Editing a minibinder against a Cardiobacterium hominis protein

The target is the factor H binding protein-like C-terminal domain-containing protein from Cardiobacterium hominis.

Target sequence: MRDTVKIRSYNGFYSGAYIQKTTKGVSLNMAYGVEPLTADNMPTRGKATYTGVAFNNEEKGTLAYDVDFGKKEGQGKIEGLSQYGTITLQPAKFDQYNEADYVFAEVNGIANGKFGTAQYDARLWGPSAAEISGKVKYPNSEGLAVFQGSRGAISE

Starting binder sequence: MDLLIEMIYESKDSSPEKEDVINLLKQVRNLVPKGVKKETVKLNDGEVVILKLKDGEVKAKKKEDEEEE

Every structure and outcome here is computed, and none has been confirmed by experiment.

1. Round one changes the binder's leucine 4 to phenylalanine, in the opening loop, and arginine 29 to phenylalanine, in the helix. Binding-wise, the variant is predicted to be impaired. Leu4 originally rests against target Tyr10, while Arg29 hydrogen-bonds to the backbone of target Gly12 and touches Phe13. Phenylalanine's side chain cannot make that bond, but the variant has no reliable pose to explain the loss. The starting design remains the current lead.

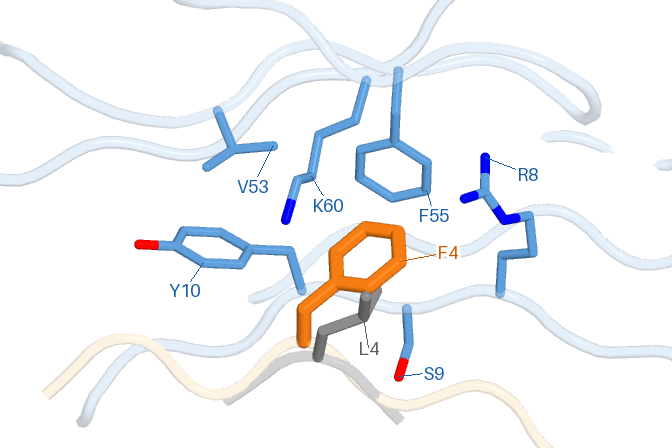
Leucine 4 to phenylalanine near target Arg8, Tyr10 and Phe55, with the old side chain gray, the new one orange and target residues blue. These views use one predicted model apiece and draw its polar contacts as dashes; the text goes by what most predictions agree on, which may be fewer bonds.

2. Carrying methionine 7 to isoleucine, in the first strand, and isoleucine 22 to valine, in the helix, the binder probably binds about as well as the current lead. Position 7 keeps its backbone bond to target Ile7 but loses the packing there, and Val22 still meets target Tyr32. These hydrophobic swaps seem tolerated together, though neither is kept.

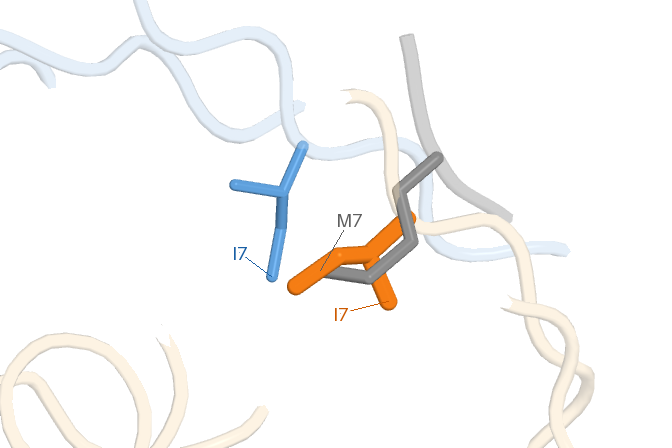
Methionine 7 to isoleucine beside target Ile7.

3. Predicted binding after leucine 4 to tryptophan and tyrosine 9 to threonine: greatly reduced. In the current lead, Tyr9 of the first strand pairs with target Val5 through the backbone and packs against it. Threonine offers less surface, and tryptophan may be too bulky beside target Tyr10, but no dependable pose emerges. Both edits are dropped.

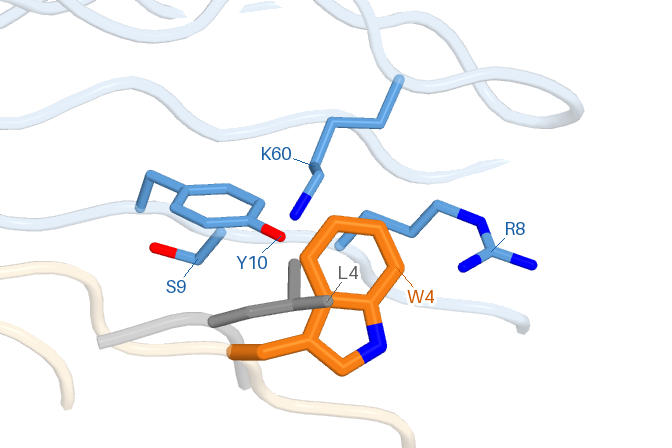
Leucine 4 to tryptophan near target Arg8, Ser9, Tyr10 and Lys60.

4. With serine 14 to glycine, in the loop before the helix, and arginine 29 to tyrosine, modelled binding is improved. Position 14 only grazes the target in either form. Tyr29 trades arginine's contacts for hydrogen bonds to target Ser9, including its backbone, and packing against Tyr10 and Asn11. A ring with a polar tip plausibly suits this site, although the glycine may contribute too. This variant becomes the current lead.

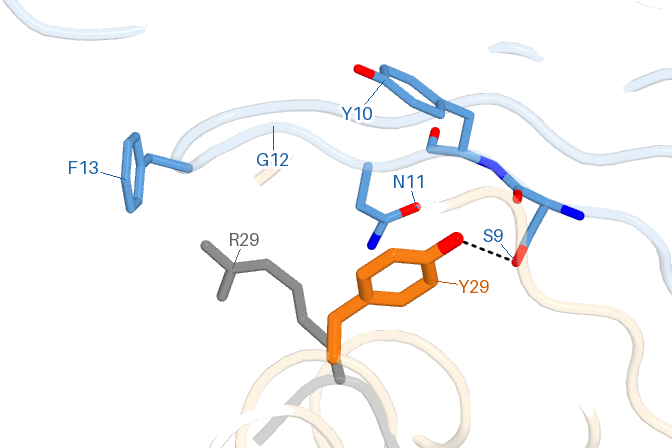
Arginine 29 to tyrosine beside target Ser9 through Phe13.

5. Carrying tyrosine 9 to phenylalanine and tyrosine 29 to phenylalanine, the binder is probably far weaker than the current lead. Each edit removes just a hydroxyl, which at position 29 ends side-chain hydrogen bonding to target Ser9. The new contacts are too uncertain to read, and both tyrosines stay.

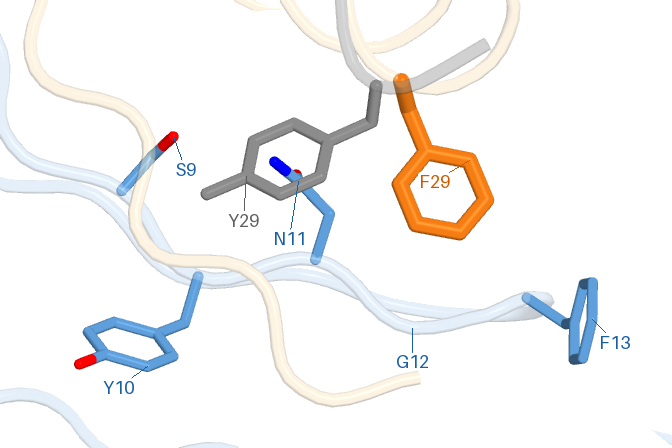
Tyrosine 29 to phenylalanine beside target Ser9 through Phe13.

6. Expected binding after leucine 4 to phenylalanine and methionine 7 to isoleucine: sharply reduced. Leu4 in the current lead lies against target Arg8, Tyr10 and Phe55, and Met7 against target Ile7. The variant cannot be placed with confidence, so the cause stays open and the pair is discarded.

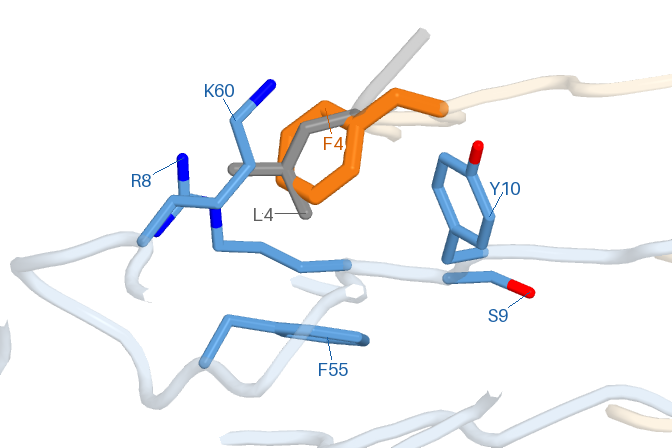
Leucine 4 to phenylalanine near target Arg8, Tyr10 and Phe55.

7. Binding-wise, the variant with leucine 4 to phenylalanine and serine 15 to aspartate is predicted to be greatly improved. Phe4 keeps leucine's partners and adds target Ser9, Val53 and Lys60, suggesting that its ring covers this patch more fully. In the loop before the helix, Ser15 hardly reaches the target, whereas Asp15 hydrogen-bonds to target Gln20 and Thr23 and packs against Thr22. Its carboxylate is a good acceptor for such polar neighbours. Phe4 also appears in two weaker variants, so any benefit from it seems to depend on context. Both edits enter the current lead.

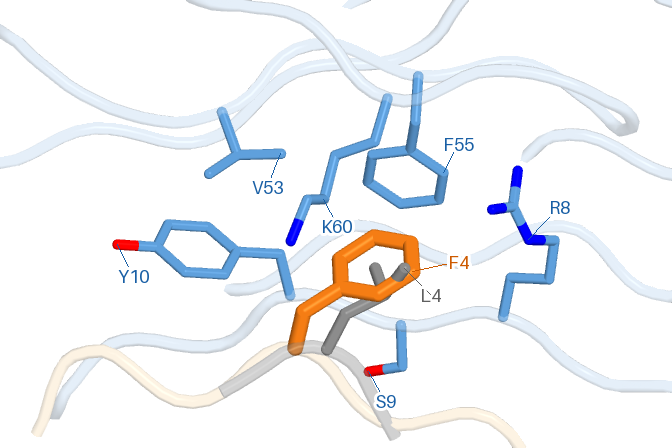
Leucine 4 to phenylalanine among target Arg8, Ser9, Tyr10, Val53, Phe55 and Lys60.

8. Carrying serine 11 to proline and tyrosine 29 to phenylalanine, the binder is probably much weaker than the current lead. Ser11, in the first strand, pairs with the backbone of target Asp3, and Tyr29 now bonds to the backbones of target Ser9 and Asn11. Proline lacks an amide hydrogen and phenylalanine a hydroxyl, so both sites could suffer, though no trustworthy pose shows it. Neither edit is kept.

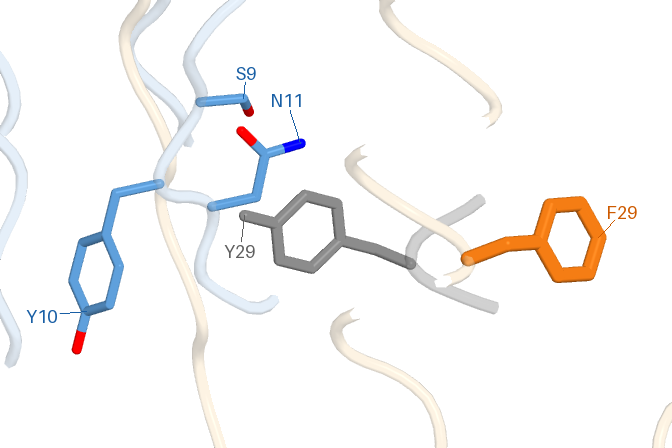
Tyrosine 29 to phenylalanine near target Ser9, Tyr10 and Asn11, with the variant laid onto the current lead's pose.

9. Computed binding after leucine 3 to valine, in the opening loop, and lysine 18 to glutamate, in the helix: much reduced. Position 3 still only brushes the target, and position 18 still lies against target Met30. The binder's Asp15 loses its bond to target Gln20, perhaps unsettled by the new negative charge nearby. The current lead stands.

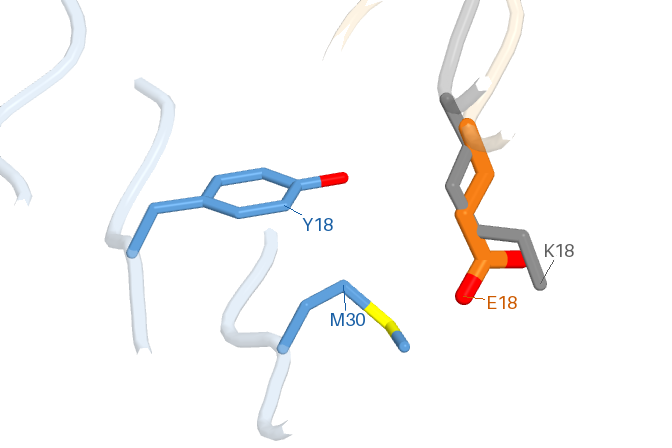
Lysine 18 to glutamate near target Tyr18 and Met30.

10. With leucine 3 to valine and tyrosine 29 to phenylalanine, modelled binding is severely impaired. Val3 remains peripheral. Phe29 loses tyrosine's hydrogen bonds and shifts toward target Gly12 and Phe13, while the binder's Leu25 leaves target Ile7. This suggests that the hydroxyl helps seat the helix. The edits are set aside.

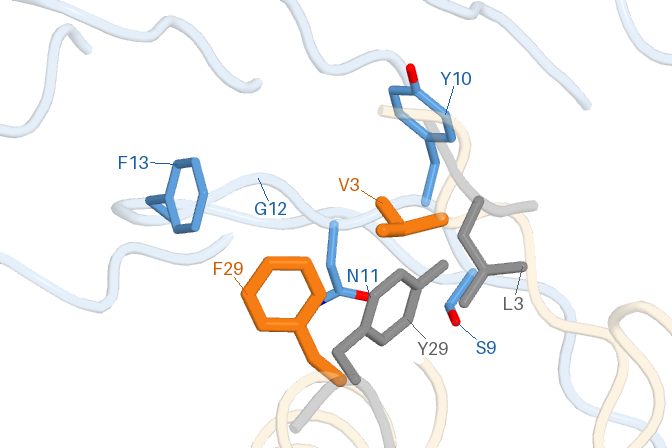
Tyrosine 29 to phenylalanine and leucine 3 to valine near target Ser9 through Phe13.

11. Carrying methionine 7 to isoleucine and tyrosine 29 to phenylalanine, the binder is probably far weaker than the current lead. Position 7 keeps only its backbone bond, and Phe29 touches only target Asn11. The binder's Leu25 again leaves target Ile7. Since the isoleucine edit seems tolerated in round two, the missing hydroxyl is the likelier cause. Neither edit goes forward.

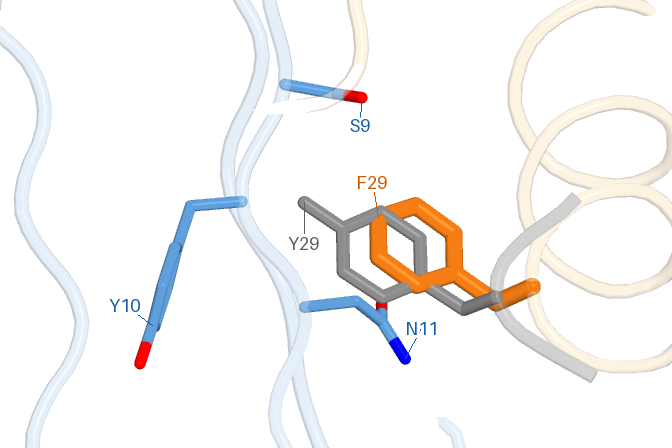
Tyrosine 29 to phenylalanine near target Ser9, Tyr10 and Asn11.

12. Predicted binding after tyrosine 9 to phenylalanine and lysine 26 to isoleucine: reduced. Phe9 keeps the backbone bond to target Val5 but loses the packing. On the helix, Ile26 touches target Val34 just as lysine does, so the greasier side chain finds no new partner. The current lead is unchanged.

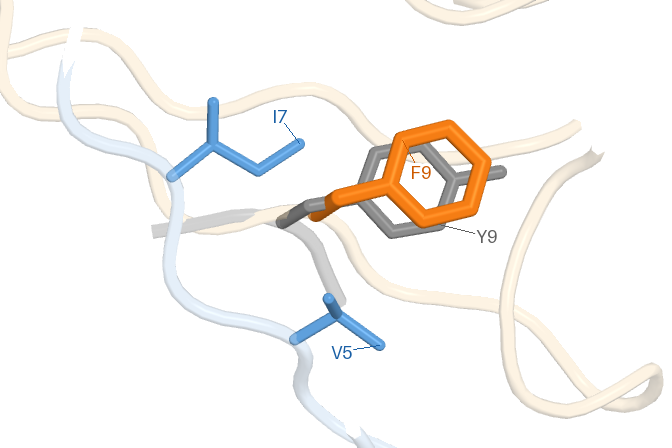
Tyrosine 9 to phenylalanine near target Val5 and Ile7.

13. Binding-wise, the variant with leucine 3 to valine and tyrosine 9 to phenylalanine is expected to be heavily impaired. Val3 gains a backbone bond to target Asn11, and Phe9 packs against both target Val5 and Ile7. However, the binder's Glu10, Asp15 and Tyr29 lose hydrogen bonds to target Arg2, Gln20 and the Ser9 backbone, respectively. Those losses may outweigh the local gains, and the pair is dropped.

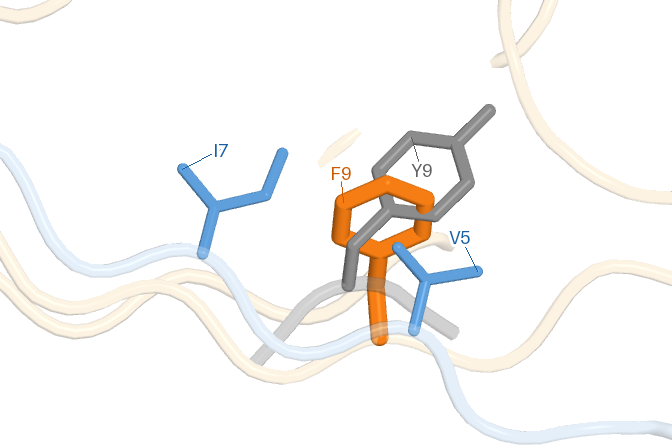
Tyrosine 9 to phenylalanine near target Val5 and Ile7.

14. Carrying tyrosine 9 to phenylalanine and lysine 18 to glutamate, the binder is probably much weaker than the current lead. Phe9 again adds target Ile7, and Glu18 stays against target Met30. Yet the bonds to target Arg2 from Glu10 and to target Gln20 from Asp15 disappear, and the binder's Phe4 leaves target Val53. The cost seems spread across the interface, and neither edit is kept.

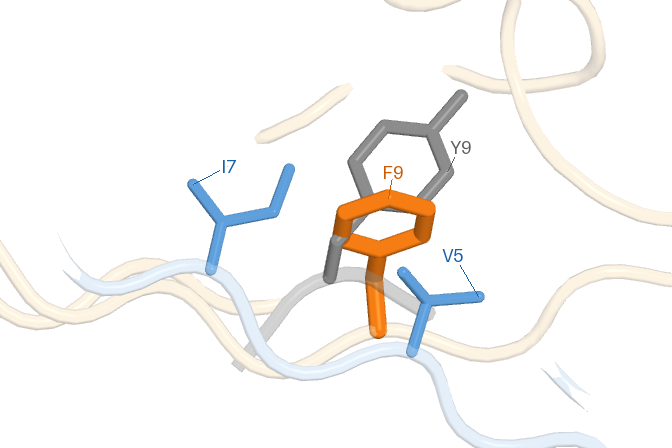
Tyrosine 9 to phenylalanine beside target Val5 and Ile7.

15. Computed binding after leucine 3 to valine and asparagine 23 to lysine: reduced. Val3 merely skims the target, and helix position 23 makes no lasting contact in either form. The binder's Glu6 stops packing against target Arg8, but the contacts do little to explain the result. The current lead holds.

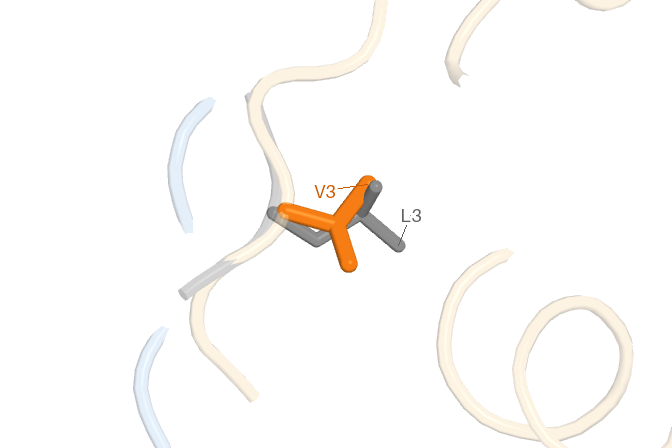
Leucine 3 to valine, with no target residue close enough to draw.

16. With methionine 7 to alanine and tyrosine 9 to phenylalanine, predicted binding is greatly impaired. Both backbone bonds survive, and Phe9 still lies against target Val5, but Ala7 loses the packing on target Ile7, presumably because it is so short. The binder's Glu10 also loses its bond to target Arg2. Both edits are discarded.

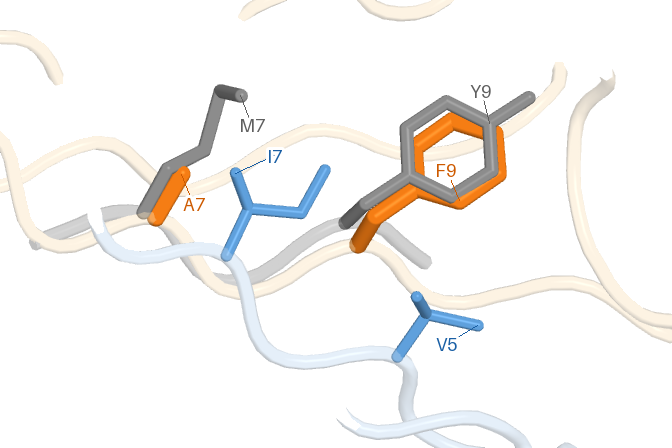
Tyrosine 9 to phenylalanine and methionine 7 to alanine near target Val5 and Ile7.

The best design comes from round seven and is predicted to bind far better than the start. It carries leucine 4 to phenylalanine, serine 14 to glycine, serine 15 to aspartate and arginine 29 to tyrosine.

Final binder sequence: MDLFIEMIYESKDGDPEKEDVINLLKQVYNLVPKGVKKETVKLNDGEVVILKLKDGEVKAKKKEDEEEE

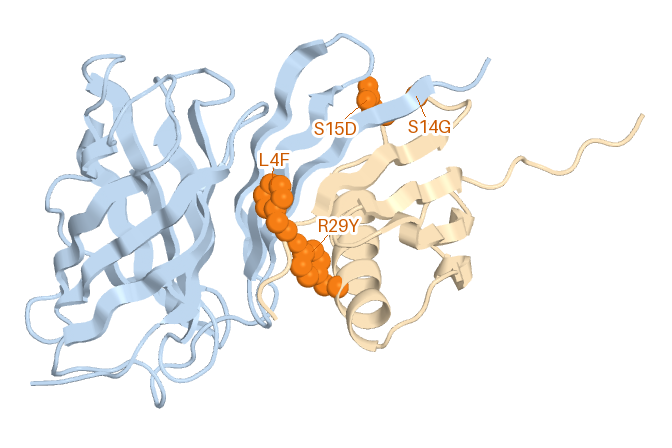
The whole final complex, with the target pale blue, the binder pale orange and the side chains that differ from the start as orange spheres.

The predictions favor a binder strand whose positions 5, 7, 9 and 11 pair with the backbones of target Ser9, Ile7, Val5 and Asp3, with Glu6 forming a salt bridge to target Arg8. Alongside it, hydrophobic binder residues Met7, Val21, Ile22 and Leu25 cover target Ile7, Tyr18 and Tyr32. The preferred side chains are tyrosine at 29, hydrogen-bonding to target Ser9 and Asn11, and phenylalanine at 4 against target Tyr10, Val53 and Phe55, together with aspartate at 15 reaching target Gln20 and Thr23 from beside Gly14.

The predictions disfavor removing the hydroxyl from binder Tyr29 or Tyr9, although the contacts do not show what the latter hydroxyl does. Valine at 3, tryptophan at 4, alanine at 7, threonine at 9, proline at 11 and glutamate at 18 also appear only in variants modelled as weaker. Because every edit comes paired with another, these are preferences to test singly.